# Fitting a Helical Minibinder to a Carrier Domain

The site on this target, a carrier domain-containing protein from Pseudomonadota, poses a problem of mixed chemistry. Exposed methionine, leucine and isoleucine side chains lie among polar and charged groups, so a binder that covers the nonpolar surface also displaces water from residues that need hydrogen-bonding partners.

The target sequence is: MTDAELSDLVARSLYAVAPDVEGEPIDPNKSFRAQFEIDSMDFLNFVIGLHKATGVEILEQDYPDLQTLSGAVAFLRQRLP

The starting minibinder, 91 residues long, is: SLPYFERIVDLVVKLYEEVAKDPSKLNEDIVIAIQGELGVPEEEARYLYEFIKMFYNDAKGEGEDPASPEVVARFRRKLEAFLRRNIHIPQ

Predicted structure:
Amino acid sequence: MTDAELSDLVARSLYAVAPDVEGEPIDPNKSFRAQFEIDSMDFLNFVIGLHKATGVEILEQDYPDLQTLSGAVAFLRQRLP
Amino acid sequence: SLPYFERIVDLVVKLYEEVAKDPSKLNEDIVIAIQGELGVPEEEARYLYEFIKMFYNDAKGEGEDPASPEVVARFRRKLEAFLRRNIHIPQ
Repeated sequence: MTDAELSDLVARSLYAVAPDVEGEPIDPNKSFRAQFEIDSMDFLNFVIGLHKATGVEILEQDYPDLQTLSGAVAFLRQRLP
Repeated sequence: SLPYFERIVDLVVKLYEEVAKDPSKLNEDIVIAIQGELGVPEEEARYLYEFIKMFYNDAKGEGEDPASPEVVARFRRKLEAFLRRNIHIPQ
């Protein structure tokens, strides 16, 4: 998948757990929690949504990489064909 | 089914309450307890353990008493939503 396709997938996964974010600009290098009102439960749901959408295994040790749009795209790019 | 769903909710709330009263219980034994009592795959048991840990840490970070009835009730409501979203209920 291209970076643009991965960015869309990640953004849509975020919208699924935080609908109020849809339509708002996302700074790709700033953490989701710094930009939006999401809690740790929303973040956990986001991670599970990424796993279900991609089949990529995500461990707790990976969560720091998934705090930003750019980090999530890089993480998935490294683990998808 | 609803009886299995309610059994999951009851067990996980009980485990959360134990952690709220004794934080030393927040450890990997929770994964084992969930697997053993419910027969769920390790992946699902680990998500439930992470749910307990993250909720507990958020409540503490907000200065709340994790064992208070209000916080436990909020835990249960969020857990039910989490389960309906993420955990496959056996047929």

All structures and binding effects described here are computed predictions, not experimental measurements. Each mutant is made from, and compared with, the best design so far, called the working design. Edits always refer to the binder, and residues of the target are identified as such.

## 1. Y47Q/N86F

Tyr47, on binder helix 3, rests against target Ile48. Asn86, on helix 4, touches the same isoleucine and hydrogen-bonds to target Asn45 and, through backbone, Lys52. With Y47Q/N86F, the binder is predicted to end up binding far worse. No reliable arrangement of the complex emerges. Lost aromatic packing and a lost polar partner are both plausible causes, and the pair does not separate them.

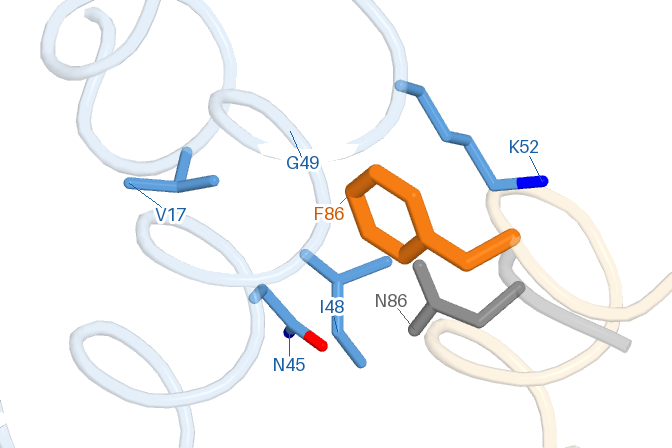
N86F is shown with target Val17, Asn45, Ile48 and Lys52, with the old side chain in gray, the new one in orange and target residues in blue. Each close-up shows one of several predicted models, with close polar atoms joined by dashes; only those that persist from model to model count as bonds in the text.

## 2. E43Q/F51I

On helix 3, Glu43 hydrogen-bonds to target His51 near the like charge of target Glu57, while Phe51 covers target Met41 and Leu44. E43Q/F51I on the binder sends predicted binding down relative to the working design. The mutant cannot be placed with confidence. Isoleucine may cover the nonpolar patch less well than a ring does, though either edit could be responsible.

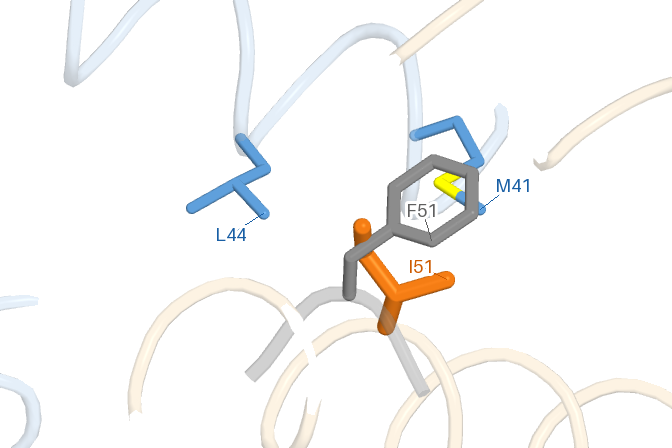
F51I is shown beside target Met41 and Leu44.

## 3. R85V

Arg85, on helix 4, lies against target Val17 and Asn45 and hydrogen-bonds to the backbone of target Ala16. The computed effect of R85V, judged against the working design, is a reduction in binding. The bound geometry is uncertain, but a short, branched valine probably lacks the reach to replace these contacts.

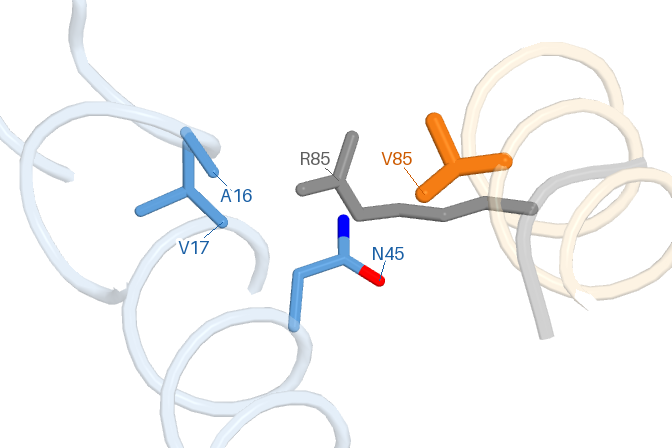
R85V appears with target Ala16, Val17 and Asn45.

## 4. M54G

Met54, on helix 3, presses against target Ser40 and Leu44. If the binder acquires M54G, the complex is expected to be far more stable, and this mutant becomes the working design.

Gly54 only grazes target Ser40 and Met41. Elsewhere, binder Glu50 now packs against target Tyr63, and binder Asp58 lies near target Asp39 despite their like charges. The likely explanation is that methionine is too bulky here, and that removing it lets the helix settle against the target. Glycine usually destabilizes a helix, but a better fit can outweigh that cost.

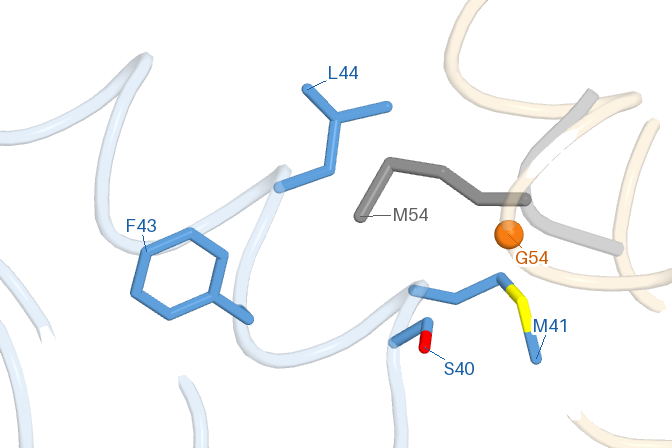
M54G is shown facing target Ser40, Met41, Phe43 and Leu44.

## 5. F82N

Phe82 extends from helix 4 across target Leu44, Asn45 and Ile48. The modelled consequence of F82N for complex formation is a large loss. No dependable binding mode is found, presumably because a small polar amide cannot stand in for a ring that shields two aliphatic side chains from water.

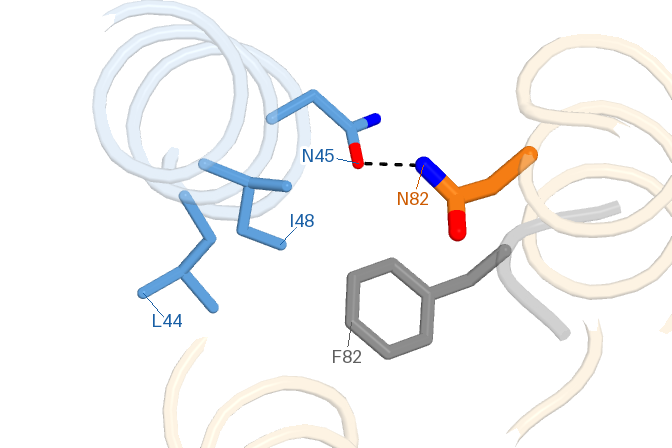
F82N is drawn with target Leu44, Asn45 and Ile48.

## 6. K21R/L83V

Neither Lys21, on helix 1, nor Leu83, on helix 4, keeps a steady contact with the target. With K21R/L83V, the binder ends up with far better predicted binding, and both edits are carried forward.

The new residues also make no lasting contact. Binder Arg85 trades its hydrogen bond to target Ala16 for a backbone-mediated one to target Lys52, and binder Phe51 leaves target Leu44. These shifts do not explain so large a gain. Altered packing within the binder is possible, but neither edit can be credited alone.

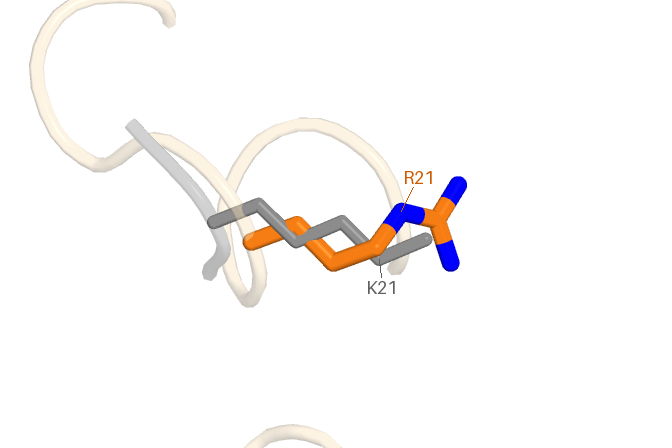
K21R is shown with no target residue close enough to draw.

## 7. N86L

Asn86 hydrogen-bonds to target Asn45 and leans on target Ile48. Placing N86L on the binder lowers predicted binding relative to the working design. Leucine merely brushes target Ile48 and Lys52, and binder Arg85 loses its bond to that lysine. Since leucine is similar in size to asparagine, the missing amide is the likely cause.

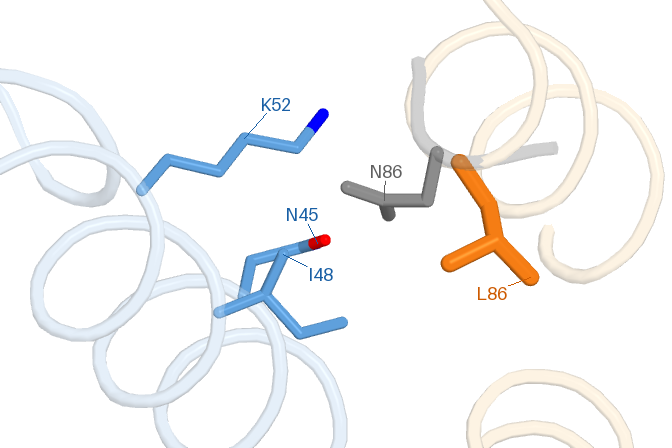
N86L appears beside target Asn45, Ile48 and Lys52.

## 8. D58L/K78I

Asp58, on helix 3, forms a salt bridge with target Arg33 and hydrogen-bonds to both the side chain and backbone of target Ser40. It sits near target Asp39, which pairs with Lys78 of binder helix 4. The predicted effect of D58L/K78I is a large reduction in binding. The complex has no well-defined geometry. Nonpolar replacements probably dismantle this polar network, although each edit's share is unknown.

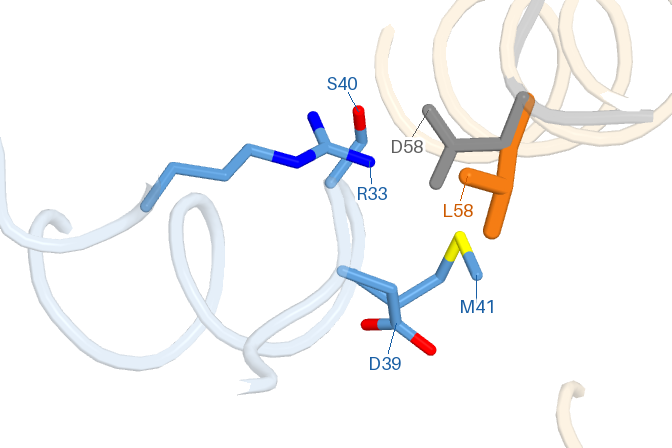
D58L, with the mutant laid onto the earlier design's pose, is shown with target Arg33, Asp39, Ser40 and Met41.

## 9. E6N/I30T

Glu6, on helix 1, and Ile30, on helix 2, have no regular partner on the target. Assuming the binder acquires E6N/I30T, the modelled complex is about as stable as before. The replacements likewise make no steady contact, which fits the neutral result, and they are not kept.

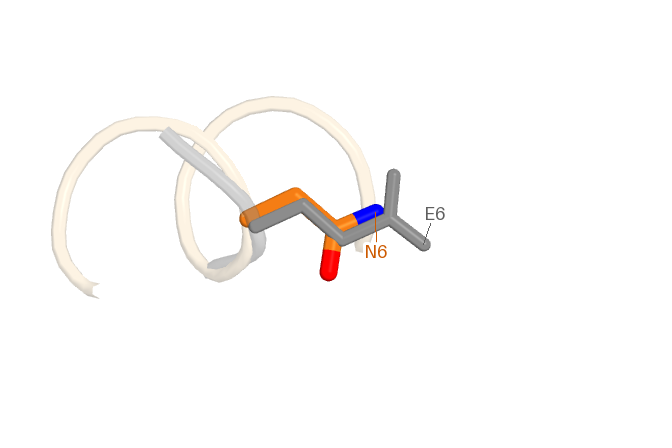
E6N is shown without target residues, none being near enough.

## 10. E50L

Glu50, on helix 3, packs against target Leu44 and Tyr63 and hydrogen-bonds to the tyrosine, but its carboxylate lies near that of target Glu60. For complex formation, the predicted consequence of E50L is a gain, and the edit joins the working design.

Leu50 contacts all three target residues. Relief of charge repulsion and better nonpolar packing apparently outweigh the lost hydrogen bond. The gain also survives two changes elsewhere: binder Glu28 comes near target Glu60, and binder Arg85 releases target Lys52.

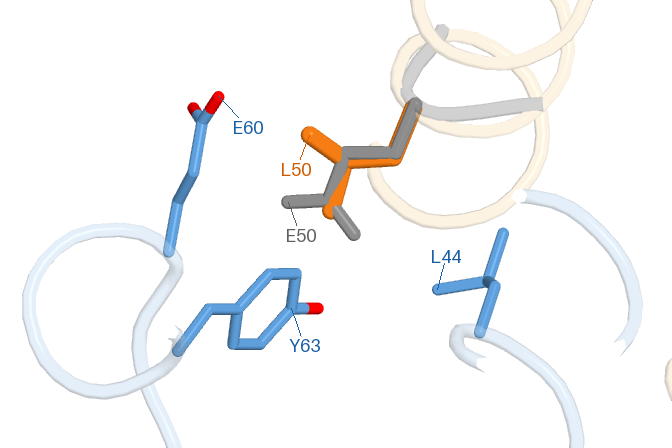
E50L is drawn among target Leu44, Glu60 and Tyr63.

## 11. E43N/F82H

Glu43 bonds to target His51, and Phe82 spans target Leu44, Asn45 and Ile48. As for E43N/F82H, the binder is expected to end up binding far worse. Asn43 has no steady contact, while His82 hydrogen-bonds to target Asn45 but gives up the phenylalanine's packing. New contacts elsewhere, including binder Phe75 on target Met41, do not compensate. Given F82N, polarity at position 82 is the leading suspect, though E43N may contribute.

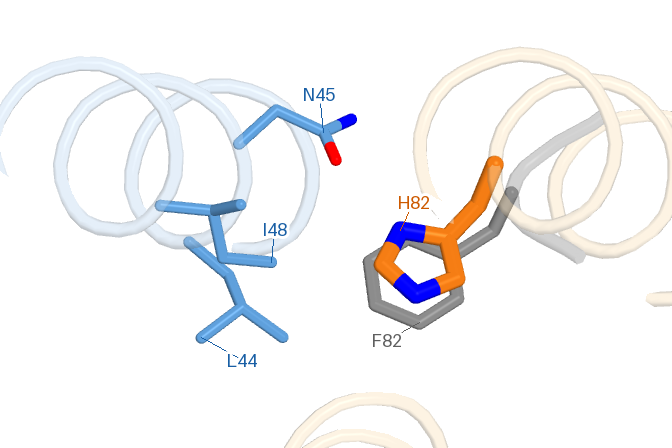
F82H is shown against target Leu44, Asn45 and Ile48.

## 12. F55T

Phe55, on helix 3, rests on target Met41. F55T on the binder takes computed binding sharply down. Threonine scarcely reaches the methionine, and binder Glu43, Arg85 and Asn86 lose contacts with target His51, Asn45 and Ile48, respectively. Such scattered losses suggest that the ring helps to seat the whole binder.

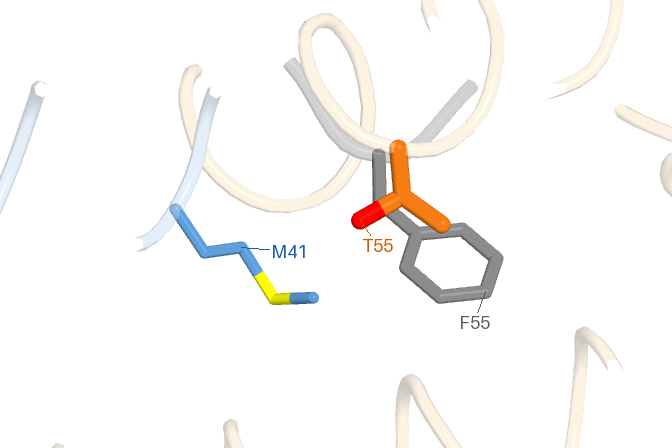
F55T appears next to target Met41.

## 13. E43Q

Glu43 offers its carboxylate as a hydrogen-bonding partner to target His51. Judged against the working design, the predicted effect of E43Q is neutral, and the edit is not retained. Gln43 only skims target His51 and Glu57, so the bond seems to be worth little. This points toward F51I as the cause in mutant 2, although the background there differs.

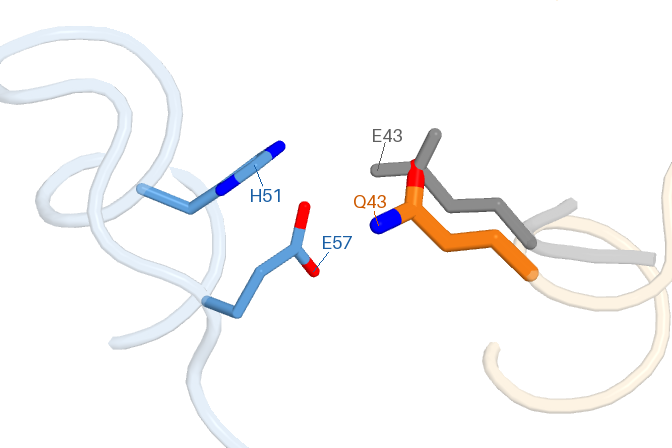
E43Q is shown with target His51 and Glu57.

## 14. V40L

Val40 lies in a binder loop and has no persistent target contact. If the binder acquires V40L, the complex is expected to remain about as stable. Leucine finds no partner either, as seems reasonable for a conservative change off the interface, and the working design keeps valine.

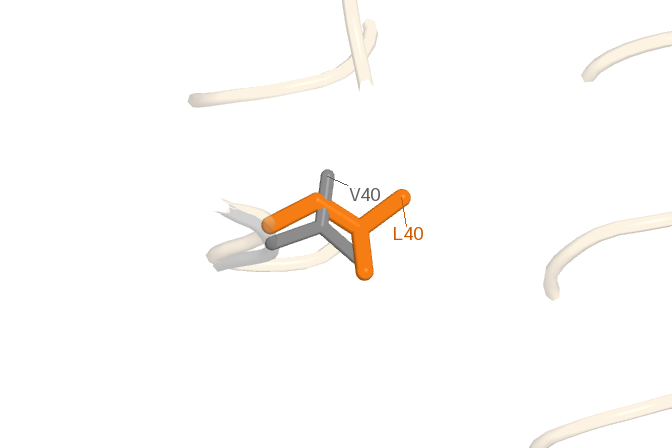
V40L is shown with no target residue in drawing range.

## 15. Y47D/K53Q

On helix 3, Tyr47 lies against target Ile48, and Lys53 forms a salt bridge with target Glu60. The computed consequence of Y47D/K53Q is a loss in binding. Asp47 still meets the isoleucine, Gln53 hardly engages the glutamate, and binder Leu50 parts from target Tyr63. The cost may come from putting charge beside nonpolar surface, from breaking the ion pair, or from both.

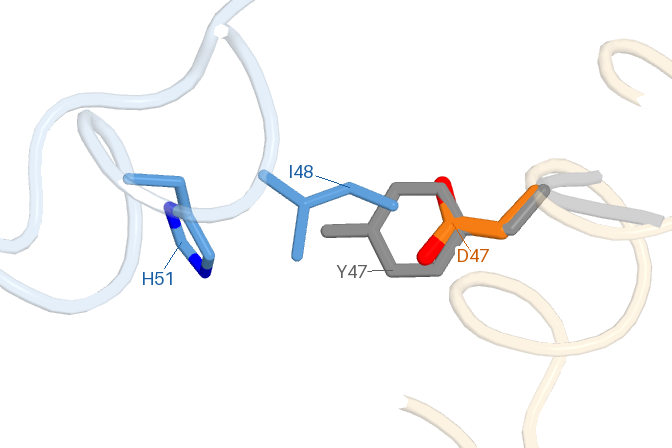
Y47D is drawn beside target Ile48 and His51.

## 16. L50P

Leu50 fits against target Leu44, Glu60 and Tyr63. With L50P, the binder ends up with far weaker predicted binding. Proline still touches the leucine and tyrosine, while binder Glu43 loses target His51 and binder Arg46 pairs with target Glu57. Lacking a backbone amide hydrogen, proline probably distorts helix 3, which supplies much of the interface.

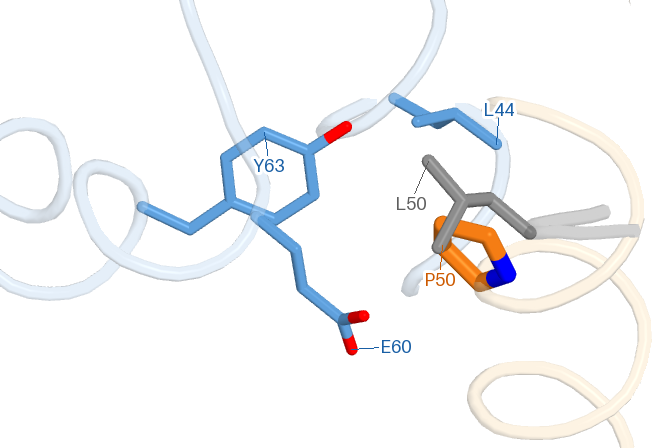
L50P appears with target Leu44, Glu60 and Tyr63.

## 17. R85L/N86P

Arg85 lies along target Asn45, while Asn86 hydrogen-bonds to it and touches target Ile48. R85L/N86P on the binder brings modelled binding down. Leu85 makes only a glancing contact with the asparagine, and Pro86 has no steady partner. Binder His88 takes over the contacts of Asn86, apparently without making up the loss. Proline may also disturb helix 4, but the two edits cannot be separated.

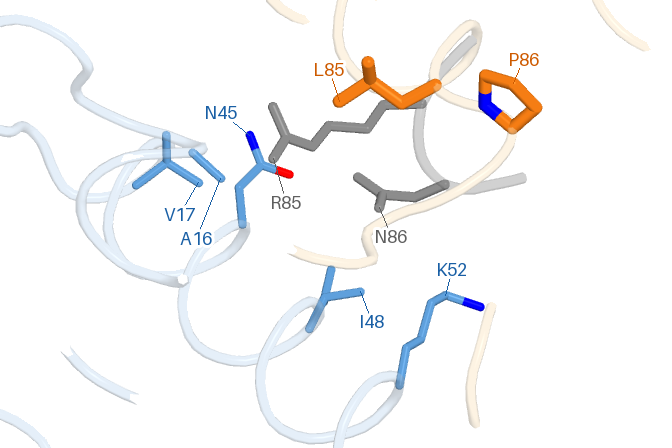
R85L/N86P is shown with target Ala16, Val17, Asn45, Ile48 and Lys52.

## 18. Y47W

Tyr47 sets its ring against target Ile48. The effect of Y47W on predicted binding is neutral, so tyrosine stays. Tryptophan keeps that contact and adds target His51, while binder Glu43 comes near the like charge of target Glu57. The position seems to have room for a larger ring, but the extra contact brings no net benefit.

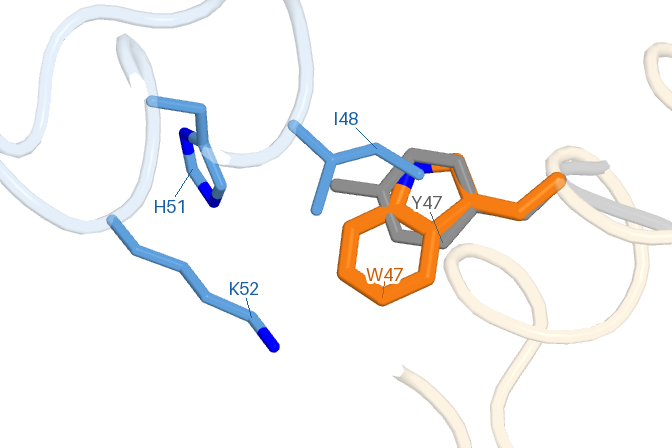
Y47W is drawn with target Ile48, His51 and Lys52.

## 19. G54Q

Gly54 lies in light contact with target Ser40 and Met41. Assuming the binder acquires G54Q, the complex is predicted to be far less stable. Glutamine packs against both residues, but binder Asp58 loses its salt bridge to target Arg33 and its bond to the backbone of target Ser40. Like methionine, glutamine probably props the helix away from the target, gaining local contact at a neighbor's expense.

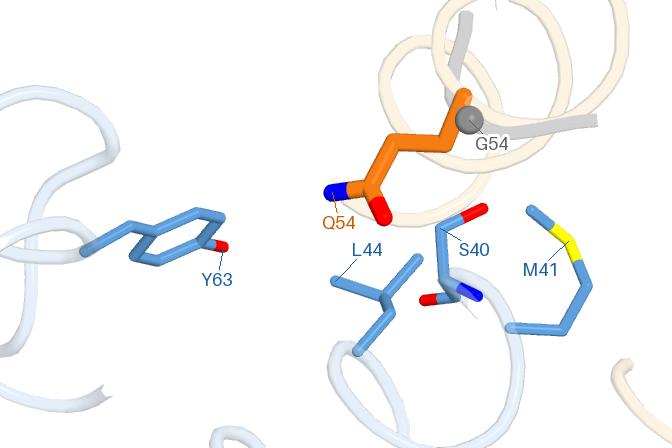
G54Q is shown facing target Ser40, Met41, Leu44 and Tyr63.

## What the target wants from a binder

The best design of the series is mutant 10, which carries K21R/E50L/M54G/L83V and is predicted to bind far better than the starting design.

Its sequence is: SLPYFERIVDLVVKLYEEVARDPSKLNEDIVIAIQGELGVPEEEARYLYLFIKGFYNDAKGEGEDPASPEVVARFRRKLEAFVRRNIHIPQ

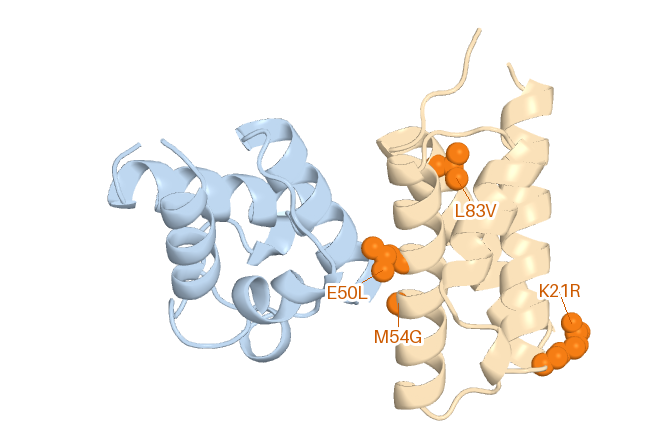
The whole final complex is shown with the target in pale blue, the binder in pale orange and the side chains that differ from the start as orange spheres.

The predictions favor a nonpolar face, built from binder helices 3 and 4, over target Met41, Leu44 and Ile48. Phenylalanines at positions 55 and 82 have the clearest support, with weaker evidence for aromatic rings at 47 and 51. Position 50 does better with leucine than with an acid beside target Glu60. At position 54, glycine outperforms both long side chains tested, which suggests a need for clearance near target Ser40.

Around this face, the predictions favor matched polar partners: Asn86 for target Asn45, and the long side chain of Arg85 beside it. Paired edits also support, less directly, Asp58 for target Arg33 and Ser40, Lys78 for target Asp39, and Lys53 for target Glu60. Arg21 and Val83 are favored together, for reasons the contacts do not reveal.

The changes to avoid, by these predictions, are bulk at position 54, smaller polar residues in place of Phe55 or Phe82, nonpolar replacements for the polar partners, and proline within the contact helices.